# A minibinder for bacterial E2 family protein E

The starting design is a 65-residue minibinder that lays its third strand alongside a strand of the target, bacterial E2 family protein E. Side chains from the binder's sheet reach onto a neighbouring target helix.

Target sequence: MSILERHFQDISKKHPNATLELQSGGTAVVSMPAVQLPKGWNRAEVGIKFVVPAGYPQAAPDCFWAEPALALEHGGTPQNTGQQATPGVPSEWLWFSWHPSTWKPNSDNLLTYLNVIRRRLGEAR

Starting design: MKKKRKLLIIVYFYLNPDDEDDYDDGRLYFDYDPDKSKLEQVKEAKRKARKLFPKGFNFIPIIVN

Structure prediction before any mutation:
Amino acid sequence: MSILERHFQDISKKHPNATLELQSGGTAVVSMPAVQLPKGWNRAEVGIKFVVPAGYPQAAPDCFWAEPALALEHGGTPQNTGQQATPGVPSEWLWFSWHPSTWKPNSDNLLTYLNVIRRRLGEAR
Amino acid sequence: MKKKRKLLIIVYFYLNPDDEDDYDDGRLYFDYDPDKSKLEQVKEAKRKARKLFPKGFNFIPIIVN
């Protein structure tokens, strides 16, 4: 069992609708179809995806994507966003440049980065 | 041109019901059509996997080449 499979097992246990999709270039895409959002966003939940780099876990996931309709409650564009094409993510999805502040390859995992995403989305800005 | 893919379901099951660390896995491959619903294909693959591993405790979906 690969390290990626083992780490994704932890995601899958908590989020049964999550999927892992292996890409031909050695990356993988984790998809979370419904992440709950606090007040201040224009919707109650959002689908997200993040890319696992080919050198994982030595290399960390360092950005994520959200469904294109995601915006602040009053229609504003969230901070740290843009457009970034990548295999396995639809081109119209909203890119978030949002990195872990630290990454320890021997202890951090996919849940670590999911928590980074959830903390970012916990603030509607 | 459509790309043929596979959906891997990794099924974990206990070898010893009194020891949570004593488990093994089975690997099942299904055809995956990227033009159809991912959610429905995963549900169906899990249903088939659960039929083959009725005592499985975790069923992990991975889309592979």
């Amino acid at each position: 069992m690969s390290i990626l499979e083992r780490h994704f097992q932890d995601i899958s246990k908590k989020h049964p609708n999550a999927t892992l999709e292996l890409q031909s270039g050695g990356t993988a895409v984790v998809s979370m179809p419904a992440v709950q959002l606090p007040k201040g966003w224009n919707r109650a939940e959002v689908g997200i995806k993040f890319v696992v780099p080919a050198g994982y876990p030595q290399a960390a996931p360092d950005c994520f994507w959200a469904e294109p309709a995601l915006a602040l409650e009053h229609g504003g564009t969230p901070q740290n966003t843009g457009q970034q094409a990548t295999p396995g993510v639809p081109s119209e999805w909203l890119w978030f440049s949002w990195h872990p502040s630290t990454w320890k390859p021997n202890s951090d995992n996919l849940l670590t980065y999911l928590n980074v995403i959830r903390r970012r989305l916990g603030e509607a800005r | 041109m459509k790309k043929k893919r596979k959906l891997l379901i990794i099924v974990y099951f206990y070898l010893n019901p009194d020891d949570e660390d004593d488990y093994d896995d089975g690997r099942l491959y299904f055809d995956y059509d990227p033009d159809k619903s991912k959610l429905e294909q995963v549900k169906e693959a899990k249903r088939k996997a659960r039929k083959l591993f009725p005592k499985g405790f975790n069923f992990i979906p991975i889309i592979v080449n």

Binder Ile63 makes backbone hydrogen bonds with target Leu20 and Leu22, while binder Ile60 and Ile62 cover target Phe8, Leu20 and Leu22. Binder Arg5 and Arg27 form salt bridges with target Glu21 and Glu5, respectively.

All structures and binding outcomes here come from computation, not from experiment. Each mutant is made from the current lead and compared with it, beginning with the starting design.

## L8F

Binder Leu8, in the first strand, has no steady target contact. The mutant underperforms in silico and cannot be placed reliably on the target. No lost contact explains this; the ring may disturb the binder's own packing.

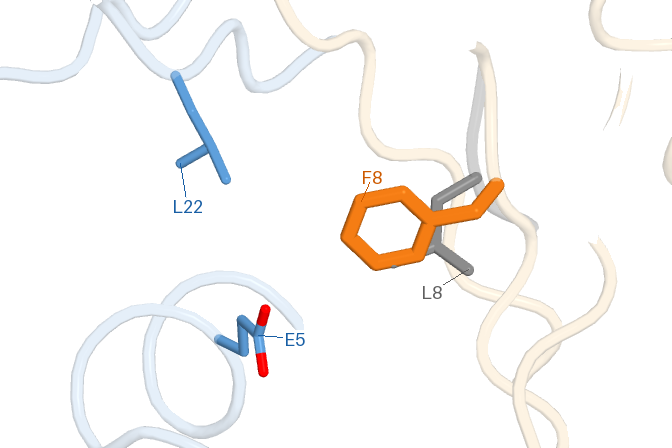
L8F near target Glu5 and Leu22, with the old side chain gray, the new one orange and target residues blue. Dashes in these pictures mark polar contacts in a single prediction; only those that persist from model to model count as bonds in the text.

## I62L and I63K

Binder Ile62 rests on target Leu20 and Leu22, and Ile63 pairs with their backbone while touching Glu21. Predicted binding is reduced, and the pose becomes uncertain. Both swaps remove β-branched residues, which favor strands, so the pairing edge may be less stable.

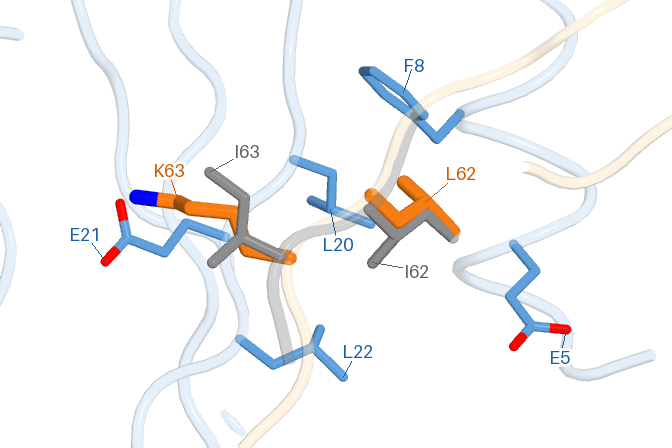
I62L and I63K overlaid on the earlier pose, near target Leu20, Glu21 and Leu22.

## I10V, Y12M, I63K and V64A

Binder Ile10 touches target Glu5, Tyr12 meets Met1 and Gln9, Ile63 pairs with the target strand, and Val64 contacts Leu22. This mutant is expected to be a weaker binder, with no dependable placement. Smaller side chains at 10 and 64 may leave gaps, though no swap is isolated.

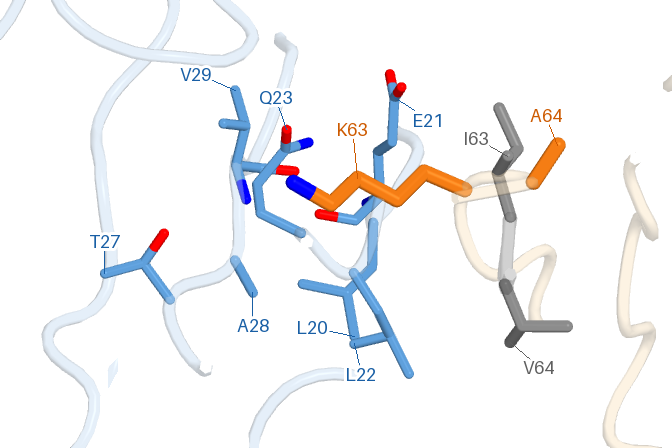
I63K and V64A on the earlier pose, beside target Leu20, Glu21 and Leu22.

## R5A, I60L, I62G and N65Y

Binder Arg5 forms the salt bridge to target Glu21, Ile60 lies against Phe8 and Gln9, Ile62 covers Leu20 and Leu22, and Asn65 grazes residues 22–24. The combination is predicted to be harmful and yields no trustworthy pose. Alanine cannot keep the salt bridge, and glycine removes a hydrophobic side chain; either could matter.

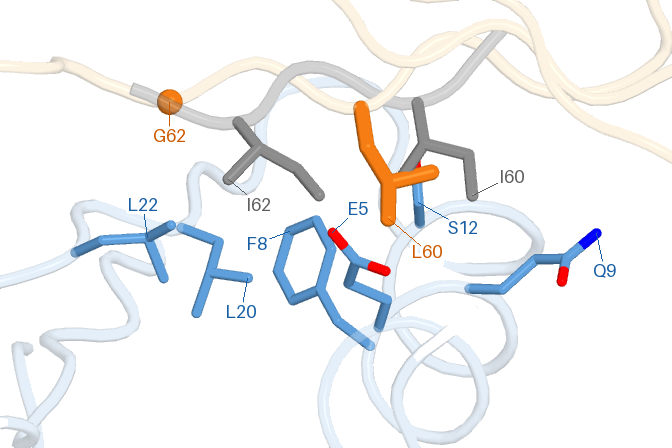
I60L and I62G among target Phe8, Gln9, Leu20 and Leu22.

## N58M and I62L

Binder Asn58 leans on target Lys13, and Ile62 on the two strand leucines. The mutant is predicted to bind more weakly. Its position on the target is unresolved, and the two effects cannot be separated.

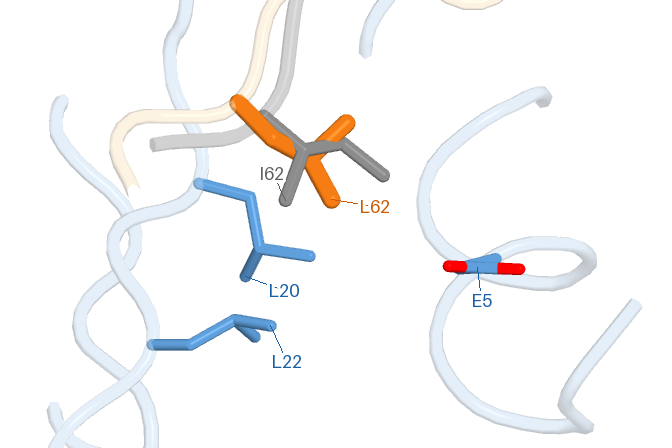
I62L beside target Glu5, Leu20 and Leu22.

## I10G, K38L, I62L and I63V

Binder Ile10 contacts target Glu5, Lys38 hydrogen-bonds to Thr19 and Ser31, and Ile62 and Ile63 line the target strand. Together the swaps underperform in silico, leaving the binding mode unclear. Glycine may loosen the binder's sheet, and leucine cannot supply the lysine's hydrogen bonds.

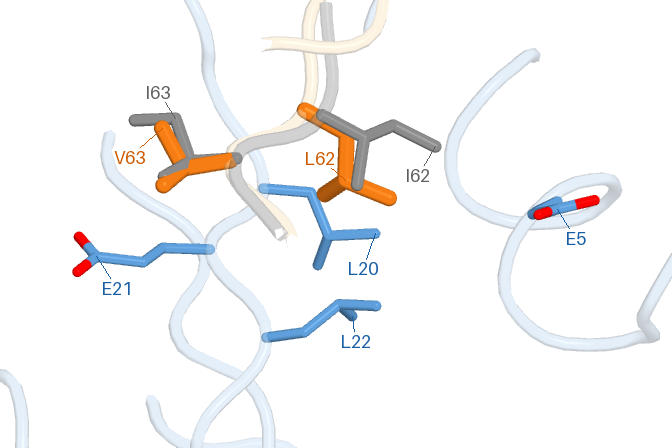
I63V and I62L superimposed on the earlier pose, along target Leu20, Glu21 and Leu22.

## R5K, Y12W, N58E and I62W

Binder Arg5 engages target Glu21 and the Leu22 backbone, Tyr12 touches Met1 and Gln9, Asn58 touches Lys13, and Ile62 meets Leu20 and Leu22. A weaker binder is expected, and no convincing complex emerges. The two tryptophans may crowd the interface.

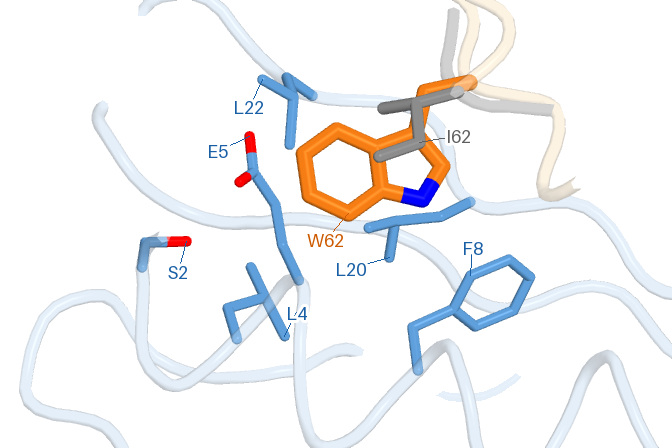
I62W placed on the earlier pose, near target Phe8, Leu20 and Leu22.

## I62L

Binder Ile62, the contact for target Leu20 and Leu22, now changes alone. The swap is predicted to be harmful, with the pose again in doubt. Leucine is the same size but branches farther from the backbone, so shape probably matters here in this design. This swap may also have burdened the earlier mutants carrying it.

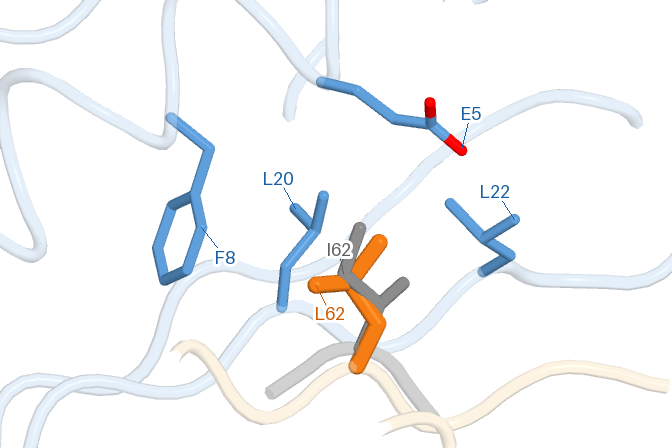
I62L facing target Glu5, Phe8, Leu20 and Leu22.

## I60L

Binder Ile60 sits against Phe8 and Gln9 on the target helix. The mutant outperforms the starting design in silico by a wide margin and becomes the current lead. Leu60 keeps both contacts and reaches target Ser12, while binder Asn58 gains a hydrogen bond to the Gln9 backbone. Removing the branch next to the backbone probably lets the strand settle against the helix. The earlier group containing I60L had hidden this benefit.

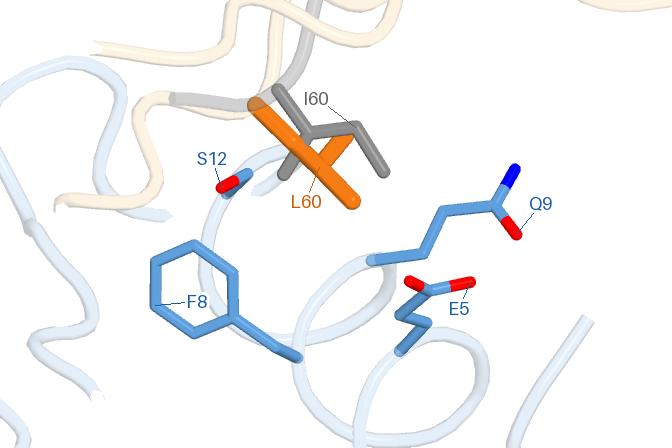
I60L against target Phe8, Gln9 and Ser12.

## I63M

Binder Ile63 pairs with target Leu20 and Leu22 and touches Glu21. With methionine, predicted binding is reduced. Those contacts survive and binder Leu39 picks up target Asn17, but binder Lys38 loses its hydrogen bond to Ser31. Methionine's greater flexibility may brace the strand less well.

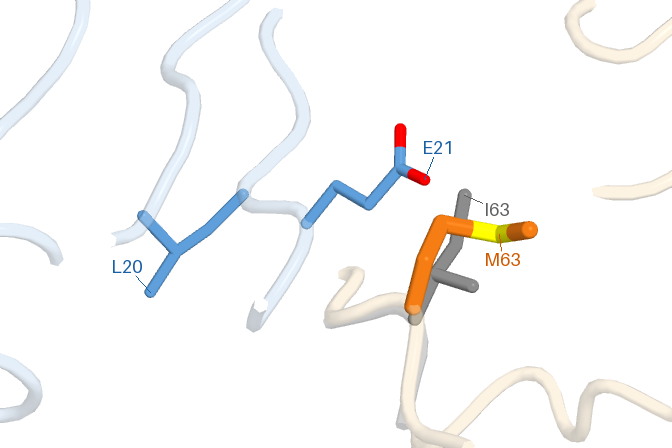
I63M next to target Leu20 and Glu21.

## N58Y

Binder Asn58 hydrogen-bonds to the target Gln9 backbone and touches Lys13. The mutant is predicted to bind far more weakly, and no reliable pose remains. A rigid aromatic ring may be too bulky this close to the helix.

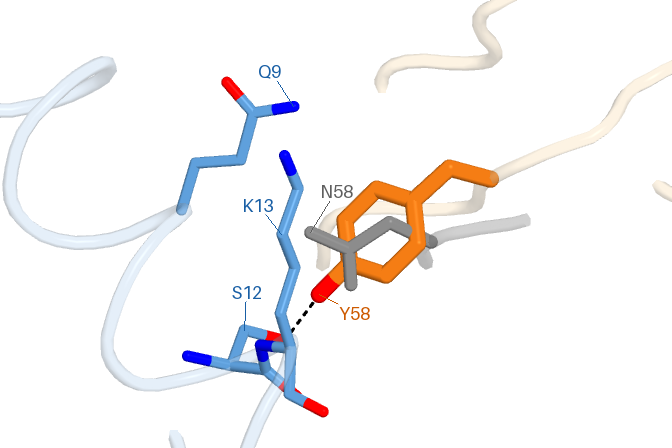
N58Y near target Gln9, Ser12 and Lys13.

## D25E, R50K, G56A and N58L

Binder Asp25 brushes target Met1, Arg50 and Gly56 make no lasting contact, and Asn58 meets Gln9 and Lys13. Predicted binding is improved, and all four swaps enter the current lead. Leu58 gives up the hydrogen bond but nestles against target Gln9, Ser12 and Lys13, while the other three gain no contacts. A compact nonpolar group plausibly suits the carbon portions of these polar residues, though N58L is not tested alone.

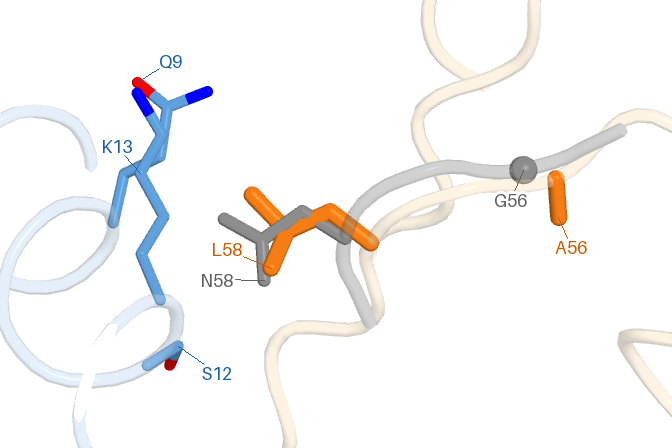
N58L and G56A, with target Gln9, Ser12 and Lys13.

## R27N, K38L, L60H and P61T

Binder Arg27 forms a salt bridge with target Glu5, Lys38 hydrogen-bonds to Thr19, Leu60 covers Phe8, Gln9 and Ser12, and Pro61 touches Thr19 and pairs with Leu20. This is expected to be a much weaker binder, and its placement is uncertain. Losing the salt bridge and putting a polar ring against Phe8 are both plausible causes.

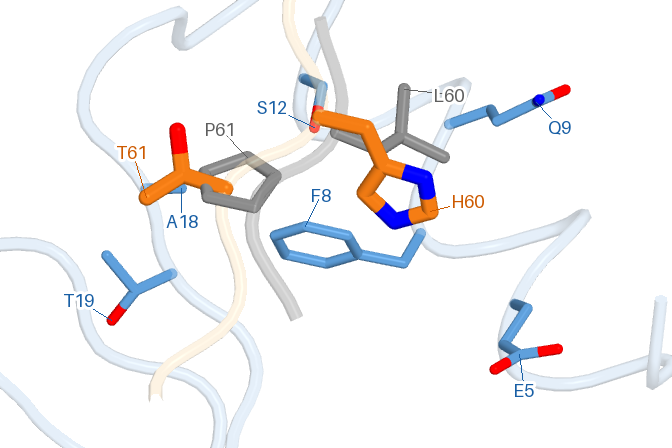
P61T and L60H near target Phe8, Gln9, Ser12 and Thr19.

## K38S, L39S, L60A and I62L

Binder Lys38 bonds to target Thr19, Leu39 skims Asn17, Leu60 lies on the helix, and Ile62 covers Leu20 and Leu22. Predicted binding is essentially unchanged, so the current lead stays. Both serines make little or no contact, Ala60 retains only Phe8, and Leu62 shifts to Phe8 and Leu20. The smaller residue at 60 may make room for Leu62, which would explain why I62L is tolerated in this setting.

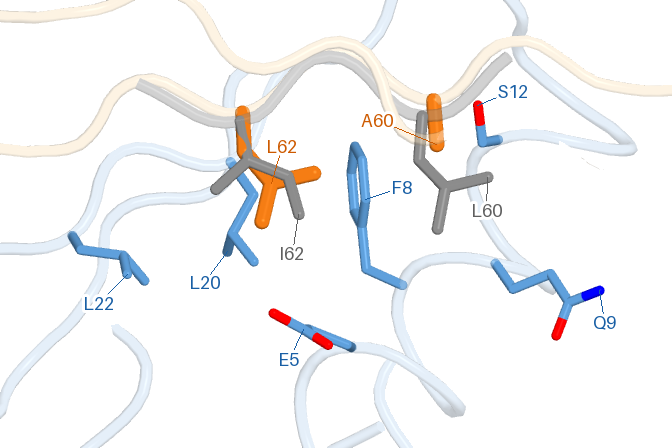
I62L and L60A around target Phe8, Leu20 and Leu22.

## S37D and P61N

Binder Ser37 has no steady target contact, while Pro61 touches target Thr19 and pairs with Leu20. The mutant is predicted to bind more tightly and becomes the current lead. Asn61 keeps those contacts and adds hydrogen bonds to the backbone of target Pro16 and Ala18; Asp37 stays clear of the target. Binder Tyr12 and Lys46 gain hydrogen bonds to target Gln9 and Asn17, respectively, although Leu60 loses Ser12. Asparagine offers donors that proline lacks, making it the likelier contributor, but the swaps are not separated.

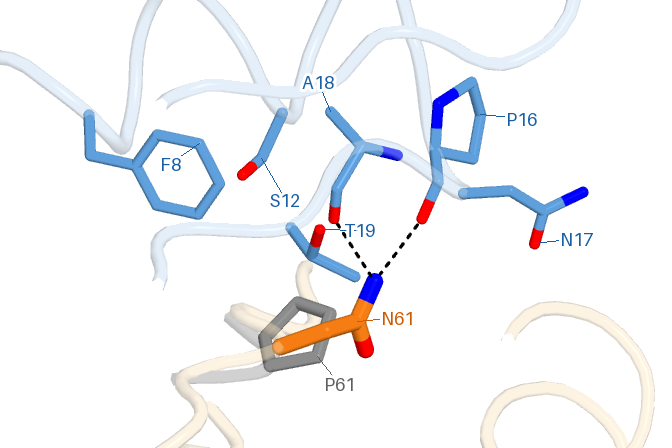
P61N beside target Pro16, Asn17, Ala18 and Thr19.

## R5L, F59V, I62N and V64T

Binder Arg5 forms the salt bridge with target Glu21, Phe59 grazes Ser12, Ile62 contacts Glu5, Leu20 and Leu22, and Val64 touches Leu22. The mutant badly underperforms in silico, has no credible pose and is set aside. The likely costs are the lost salt bridge and polar groups facing the target's leucines.

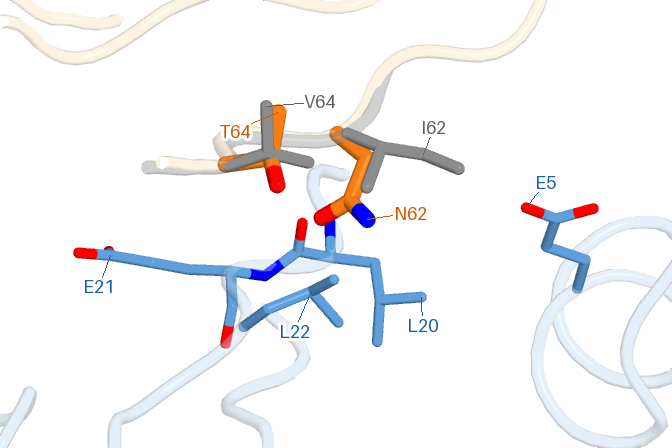
I62N and V64T mapped onto the earlier pose, near target Glu5, Leu20, Glu21 and Leu22.

## The final design

The best design carries D25E, S37D, R50K, G56A, N58L, I60L and P61N. It is predicted to bind far more tightly than the start, with a confidently modelled interface.

Final sequence: MKKKRKLLIIVYFYLNPDDEDDYDEGRLYFDYDPDKDKLEQVKEAKRKAKKLFPKAFLFLNIIVN

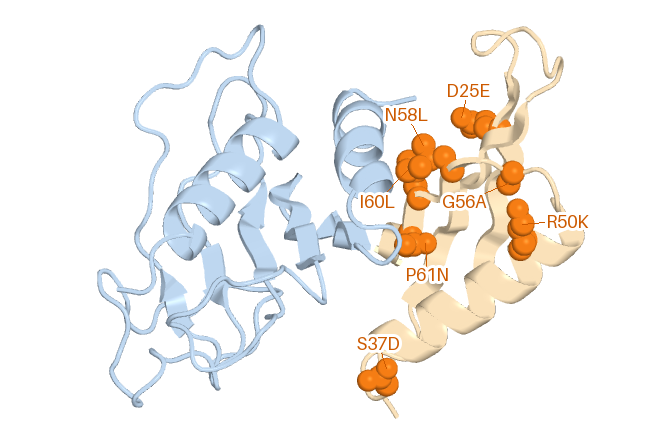
The final complex, with the target pale blue, the binder pale orange and the swapped side chains as orange spheres.

## What this target wants

The predictions favor a binder strand paired with target Leu20 and Leu22, with hydrophobic, β-branched residues at binder positions 62–64. Against the target helix around Phe8, they favor leucine at 60, the clearest single gain, and probably leucine at 58. Asparagine at 61 appears to suit the exposed backbone of the target's Pro16–Ala18 loop. Binder Arg5 and Arg27 are worth keeping opposite target Glu21 and Glu5, though neither is tested alone.

The predictions disfavor aromatic rings at binder positions 8 and 58 and methionine at 63. Mutants with glycine, tryptophan or asparagine at 62, or histidine at 60, also fare poorly, always alongside other swaps. Even leucine at 62 is tolerated in only one setting, so positions 60 and 62 are best chosen together.